The target is a phage tail assembly protein from Shinella: MATETIAFSRKVEYGDQTFTAITLREMEAGDYFDAAALVRENASRAELEAQVAAICADVPFALIRKLRPADIVKVSRWYDRQWEGEKSEGDGDDVEDPSTAGAAGQPS

The starting nanobody, numbered sequentially along its chain, was: EVQLVESGGGLVQAGESLRLSCAASGSLLGLISTGWYRQPPGKQREGVAAILSNGAIIYAESVKGRFAISKANAKNTVYLQMNSLRPEDTAVYYCKVLLEHGSYWGQGTQVTVSS

Predicted starting complex, target first:
Amino acid sequence: MATETIAFSRKVEYGDQTFTAITLREMEAGDYFDAAALVRENASRAELEAQVAAICADVPFALIRKLRPADIVKVSRWYDRQWEGEKSEGDGDDVEDPSTAGAAGQPS
Amino acid sequence: EVQLVESGGGLVQAGESLRLSCAASGSLLGLISTGWYRQPPGKQREGVAAILSNGAIIYAESVKGRFAISKANAKNTVYLQMNSLRPEDTAVYYCKVLLEHGSYWGQGTQVTVSS
């Protein structure tokens, strides 16, 4: 199982603990689904990435929110790498119903 | 602001197929992902399949090889083709759309698979 360690540009205090790095395991589909279900109504893409990272590092989401921008960029880059090899040529392309080909076709 | 309407659920026998549809109305500006979750009887809602705007498609391990997610952007519709259905696939299936500025769920459609 591959892991990646992100060393922080400065130490981060959370509760009575101090963190200088997190170690992220490889993302699984379930981690994405769990994170996406937790994203709040007004959340940004950055919240999604942070939720996934928190799950994969087994740390509180609130810790990720305390990182400096430079370290958040490292998390975002890690997140993007999790999708390498998952992007399929042509997969997820529009599916056209054969019965609706052309304007004269029957809609489905 | 976005409304999602699922359809295609029903009662089927193990081994049969169903195709679910989720039609979206409203603006999908800032789309991050469209996908399906399900809630089996007496259990927590769990992820099933998703298409992400970055081109990725993911599936829960339990449905890989049996389910296929697809979309028709001209109709603002996402589909879930469910083949080789098993009794453990029995659940209420929900469509979910995640946008940069909001998250939306459909009303759910019941799928019941009898042995």

All structures and binding outcomes here were computed, not measured.

The first step was L31Y in CDR1, where the leucine only grazed the target's R45. Predicted binding was essentially unchanged, and the starting design remained the incumbent. The tyrosine found no lasting partner, which suggested that position 31 contributed little. Two CDR3 hydrogen bonds to the target's backbone disappeared at no evident cost.

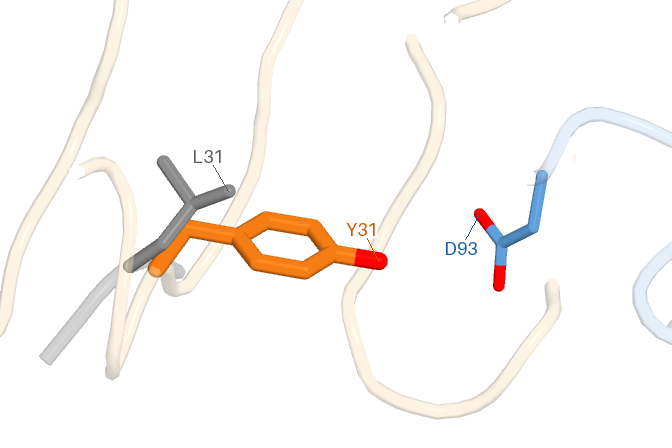
L31Y is shown with the old side chain in gray, the new one in orange and target residue D93 in blue. Throughout, dashed lines are the polar contacts of just the one model drawn; the discussion ignores those that don't recur across predictions.

Next came L52S/I57T/H101S. In CDR2, L52 lay against the target's Y32 and W83, and I57 against its G92, while H101 in CDR3 skimmed the target's E41–A43 loop. The combination was predicted to impair binding. It yielded no reliable model of the complex, so the cause remained unknown.

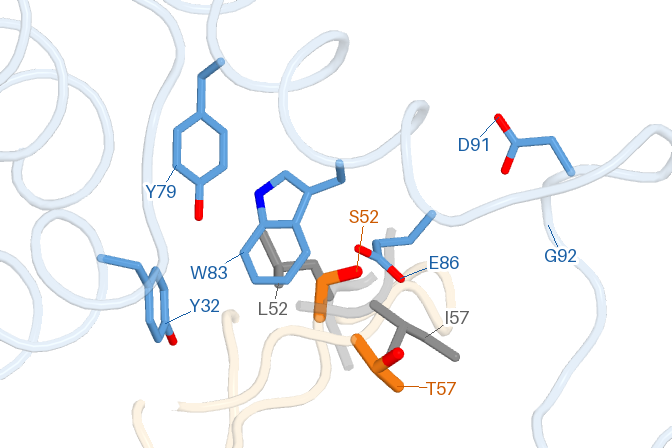
I57T and L52S are shown with target residues including Y32, W83 and G92.

I32W/I58M/E100D touched all three CDRs. I32 had rested on the target's R45, E100 had formed a salt bridge with that arginine, and I58 had sat against the target's aromatic Y32, F33 and W83. The predicted effect was strongly negative. The binder could not be placed with confidence, though disturbing both partners of R45 was a plausible cause.

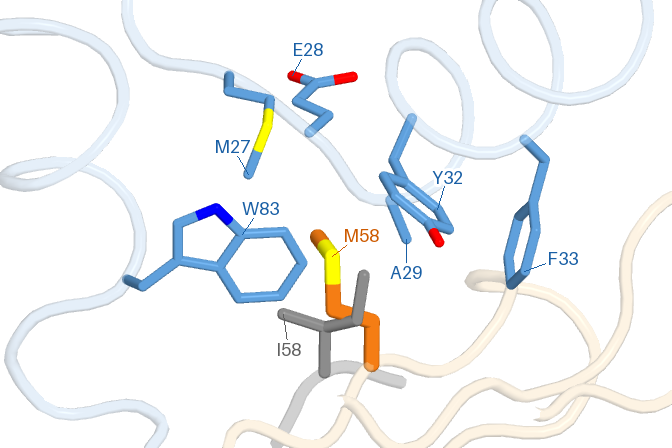
I58M is shown with target residues including Y32, F33 and W83.

I32L/Y59E/L99I changed the same CDR1 contact, along with Y59 in CDR2, which brushed the target's A29 and F33, and L99 in CDR3, which brushed its A43. These swaps were predicted to destabilize the complex severely. No dependable structure emerged to show which was responsible.

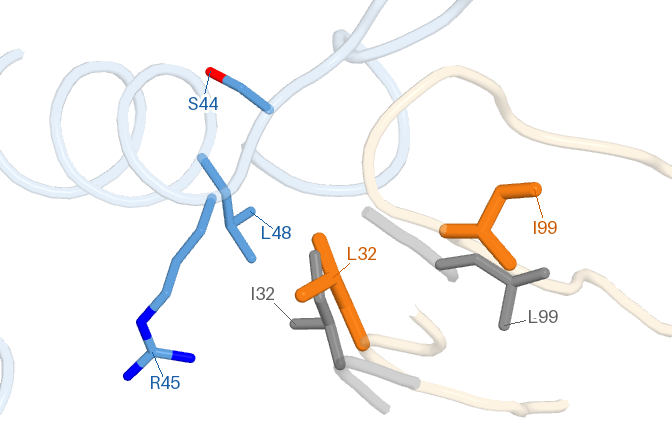
I32L and L99I appear with target residues S44, R45 and L48.

Y59L alone replaced that lightly engaged tyrosine with a smaller, aliphatic side chain. It was predicted to diminish binding, so the starting design stayed in place. The binding geometry was uncertain, and the tyrosine's faint contacts did not explain the loss.

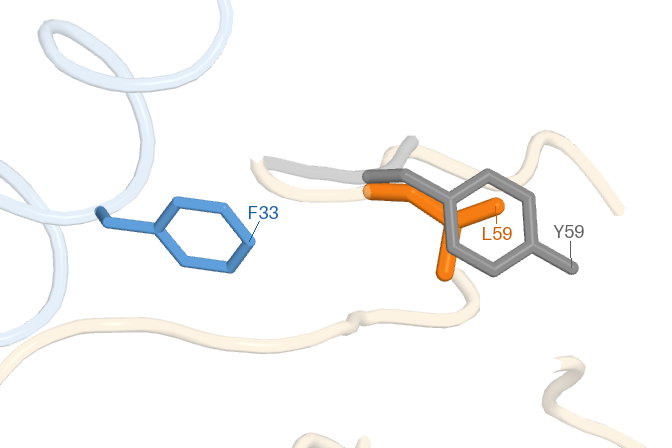
Y59L appears with the target's F33.

K96Q altered the base of CDR3, where the lysine scarcely reached A36 and A37 on a target helix. The swap was predicted to improve binding and became the incumbent. Glutamine hydrogen-bonded to the backbone of A36 and the binder's W105 settled against A37, although G102 lost its backbone bond to the target's E41. Turning a loose contact into a directional bond probably accounted for the gain.

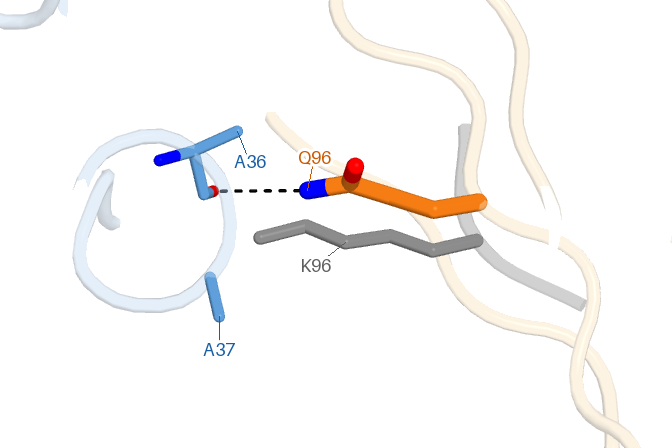
K96Q is drawn with target residues A36 and A37.

Q96K/E100D/H101R reversed that swap, shortened the acid paired with the target's R45, and replaced a histidine whose backbone bonded to the target's N42. The set was predicted to impair binding greatly and was dropped. There was no trustworthy model, but giving up the glutamine likely contributed.

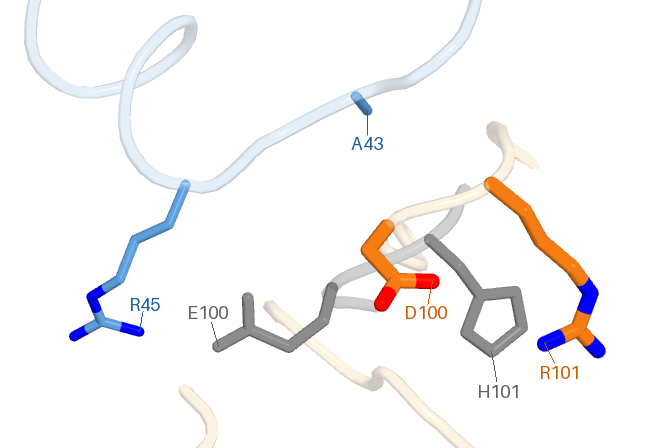
E100D and H101R are drawn with target residues A43 and R45.

L52F/N54F/I58V reworked CDR2, where L52 and I58 covered the target's aromatic patch and N54 leaned on its K87. The predicted effect was negative. F52 kept the leucine's partners, and F54 reached the target's W83, K87 and S88. V58 touched the target's A29 but no longer its Y32. Poorer filling by valine may have outweighed the additions, though it was not tested alone.

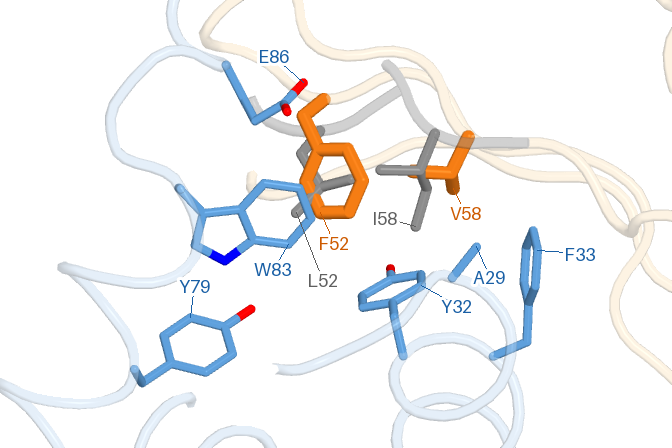
I58V and L52F are shown with target residues including A29, Y32, F33 and W83.

The next step was A56G/Q96R/S103A. A56 in CDR2 lay against the target's W83 and E86, Q96 bonded to its A36, and S103 in CDR3 grazed its V39 and R40. Together the swaps were predicted to stabilize the complex, and all were kept. R96 hydrogen-bonded to the target's backbone at A36, A37 and V39, while A103 rested on V39 and made a backbone bond with the target's E41. G56 made little contact, but neighboring I57 gained a backbone bond to the target's E86. Arginine can donate to several carbonyls exposed at the end of a helix, an attractive explanation, although its share could not be isolated.

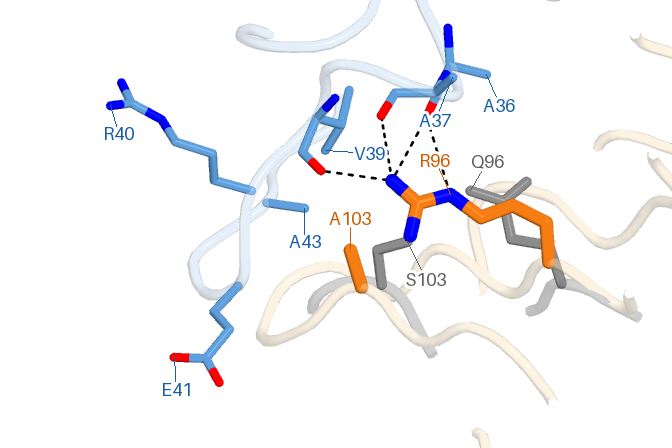
Q96R and S103A are shown with target residues including A36, A37, V39 and E41.

L99I was then tried by itself, at a leucine that only skimmed the target's A43 and S44. It was predicted to boost binding and joined the incumbent. Isoleucine hardly reached the target either. Elsewhere, E100 gained contact with the target's S44, and G55 lost a backbone bond to its S88. The β-branched side chain may have shaped CDR3, since its own contacts did not explain the gain.

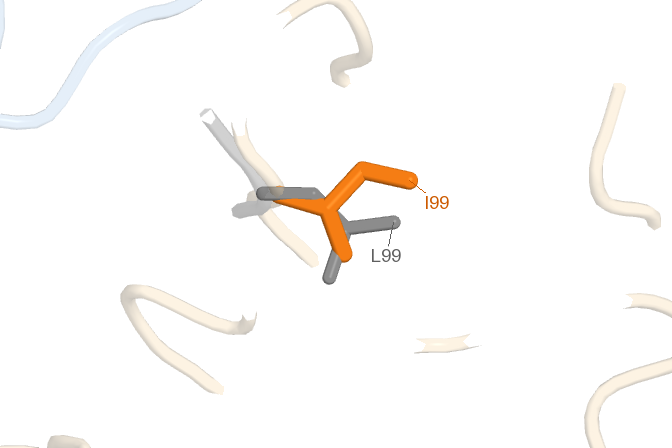
L99I is shown with no target residue close enough to draw.

H101L removed a CDR3 histidine that now hydrogen-bonded to the target's N42 and, through its backbone, to the target's A43. The swap was predicted to diminish binding. Leucine retained only the backbone bond, suggesting that the polar ring's link to N42 was useful.

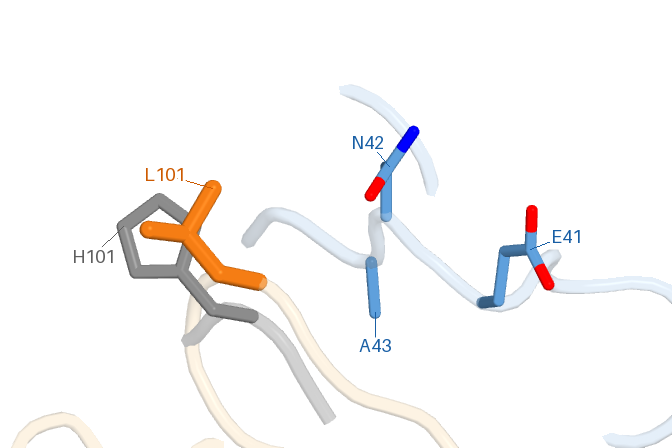
H101L appears with target residues E41, N42 and A43.

In L52F/G56R/A103S, the outgoing leucine contacted the target's Y32 and W83, the glycine grazed its W83 and K87, and the alanine rested on its V39. The predicted effect was large and negative. F52 kept the same partners, and R56 bonded to the target's backbone at W83 and E86. However, S103 lost V39, and framework Y37 lost its bond to the target's A37. Accommodating the larger CDR2 residues may have disturbed the fit elsewhere.

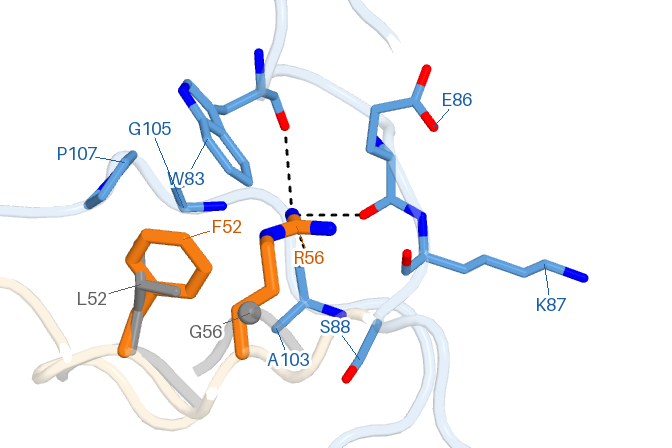
G56R and L52F appear with target residues including W83, E86 and S88, with the old binder laid onto the new pose.

G102N added a side chain to a CDR3 glycine whose backbone was again bonded to the target's E41. This was predicted to destabilize the complex sharply. No reliable arrangement was found, but the loop may have needed glycine's small size or unusual backbone angles.

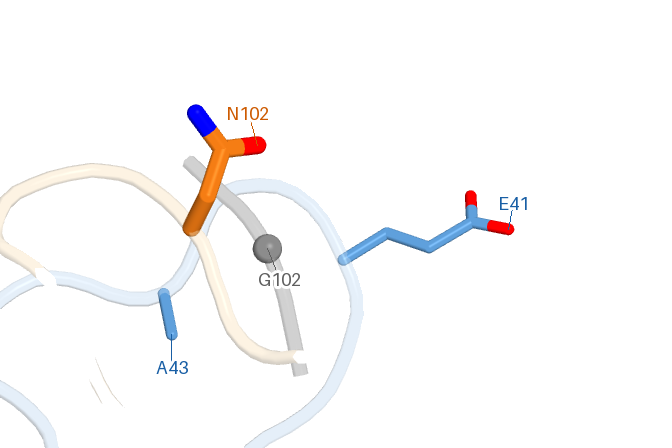
G102N is drawn with target residues E41 and A43.

I58F enlarged the CDR2 residue nestled among the target's A29, Y32, F33 and W83. It was predicted to impair binding severely. Phenylalanine kept all those neighbors and added the target's M27, so lost contacts were not the explanation. The rigid ring may have fitted the site poorly.

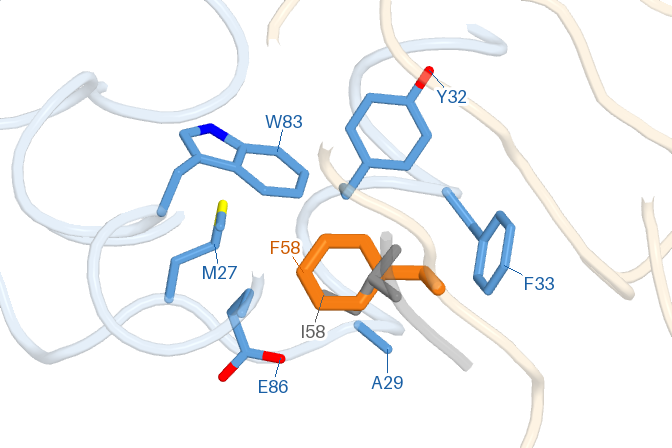
I58F is drawn with target residues including M27, Y32, F33 and W83.

L52K/G55Q/I58K put charges at both CDR2 positions covering the aromatic patch and replaced a glycine that brushed the target's K87. The trio was predicted to diminish binding, and the incumbent held. K52 and K58 formed salt bridges with the target's D80 and E86, respectively, while Q55 stayed peripheral. The binder shifted, and neither lysine touched the target's Y32. The ion pairs apparently did not repay the lost hydrophobic packing.

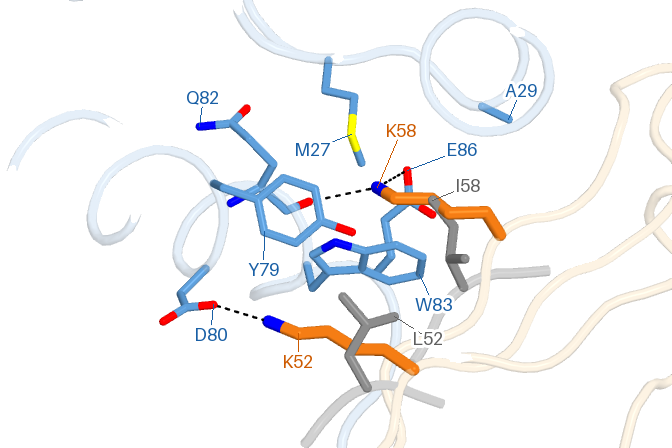
I58K and L52K are shown with target residues including D80, W83 and E86.

L52S/G55K/Y59M again changed the leucine on the aromatic patch and the glycine near the target's K87, plus the tyrosine skimming its A29 and F33. The predicted effect was positive, making this the incumbent. S52 hydrogen-bonded to the target's Y32 while still touching its W83. K55 lay along W83 and formed a salt bridge with the target's D80, and M59 remained marginal. Reaching D80 from position 55 may have supplied an ion pair without uncovering the aromatic patch, but no swap was tested separately.

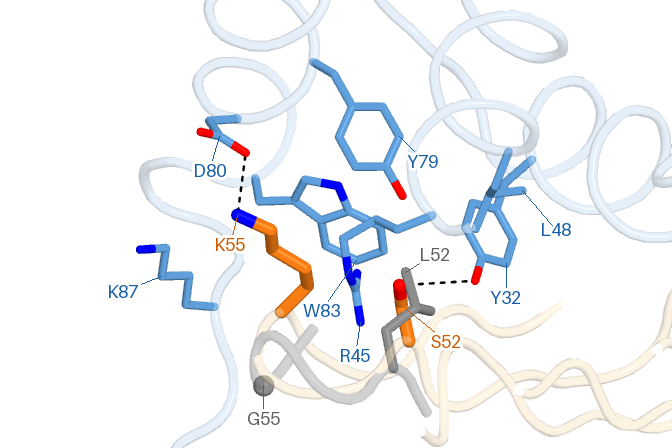
L52S and G55K are shown with target residues including Y32, D80 and W83.

I58A trimmed the isoleucine seated on the target's A29, Y32, F33 and W83. The swap was predicted to destabilize the complex. Alanine no longer reached Y32, and the S52 hydrogen bond and K55 salt bridge also vanished. Isoleucine therefore seemed to help position the rest of CDR2.

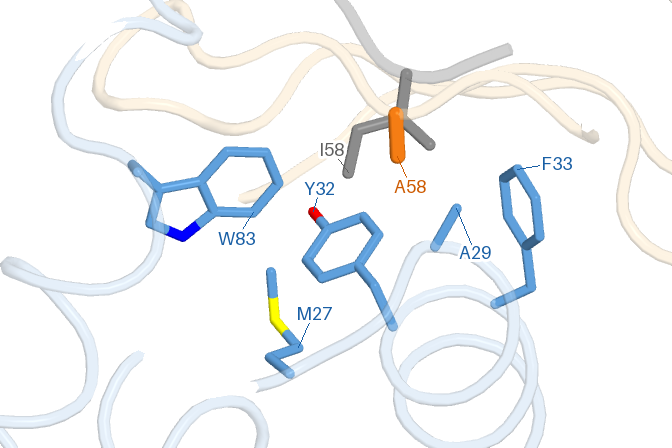
I58A appears with target residues including A29, Y32, F33 and W83.

S53R/K55T/G102S replaced a CDR2 serine grazing the target's R45, the lysine paired with its D80, and the CDR3 glycine beside its E41 and A43. The set was predicted to diminish binding greatly. Neither R53 nor T55 held a steady contact, S52 lost the target's Y32, and S102 touched the target only faintly. The loosened CDR2 was a likely cause, and replacing G102 may have hurt again.

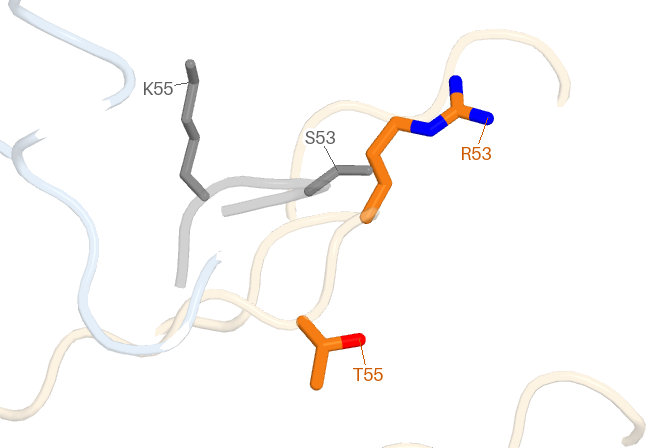
K55T and S53R appear with the old binder laid onto the new pose and no target residue close enough to draw.

I32D/K55Y/R96L changed the isoleucine on the target's S44 and R45, the lysine on its D80 and W83, and the arginine at the end of its helix. The predicted effect was strongly negative. D32 formed a salt bridge with R45, but the binder shifted, Y55 moved to the target's S88, and L96 merely rested on its A36. A leucine side chain cannot donate hydrogen bonds and tyrosine lacks a positive charge, so losing both polar anchors probably mattered.

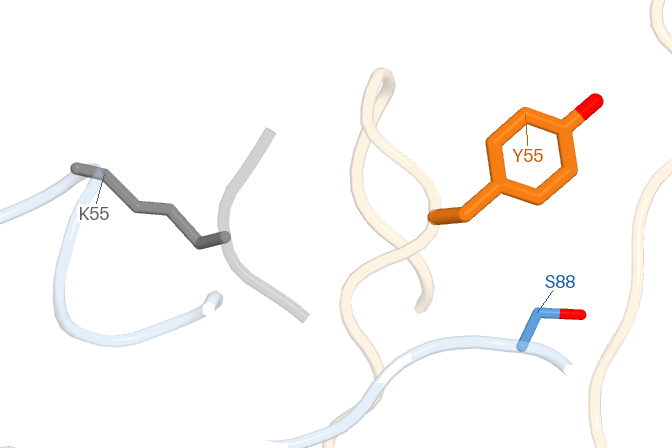
K55Y appears with the target's S88, with the old binder laid onto the new pose.

The best design carried L52S/G55K/A56G/Y59M/K96R/L99I/S103A and was predicted to bind far better than the start, with a confidently modelled interface: EVQLVESGGGLVQAGESLRLSCAASGSLLGLISTGWYRQPPGKQREGVAAISSNKGIIMAESVKGRFAISKANAKNTVYLQMNSLRPEDTAVYYCRVLIEHGAYWGQGTQVTVSS

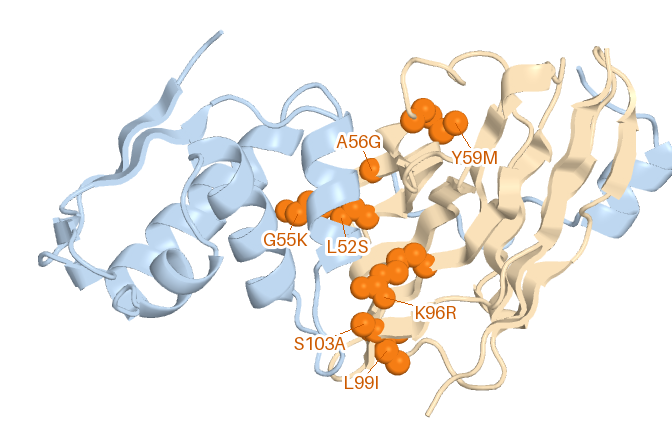
The whole final complex is shown with the target in pale blue, the binder in pale orange and the side chains that differ from the start as orange spheres.

The predictions favored a binder that covered the target's Y32, F33 and W83 with well-fitted side chains. Isoleucine suited binder position 58, where both alanine and phenylalanine fared worse. Around it, the binder's S33 and S52 offered small hydrogen-bonding groups to Y32, its Y37 and A50 added packing, and its K55 reached across W83 to the target's D80. In CDR3, they favored a hydrogen-bond donor at 96 that could reach the target's backbone at A36, A37 and V39, as arginine did. Hydrophobic L98 lay alongside, while I99, polar H101, G102 and small A103 formed the stretch facing the target's E41–S44 loop.

The predictions argued against resizing I58, replacing G102 or making position 101 aliphatic. With less certainty, because those swaps came in groups, they also disfavored large residues at 52, changes to I32 or E100, and removal of K55 or R96. Extra contacts or salt bridges did not raise predicted binding when they came at the expense of the existing fit.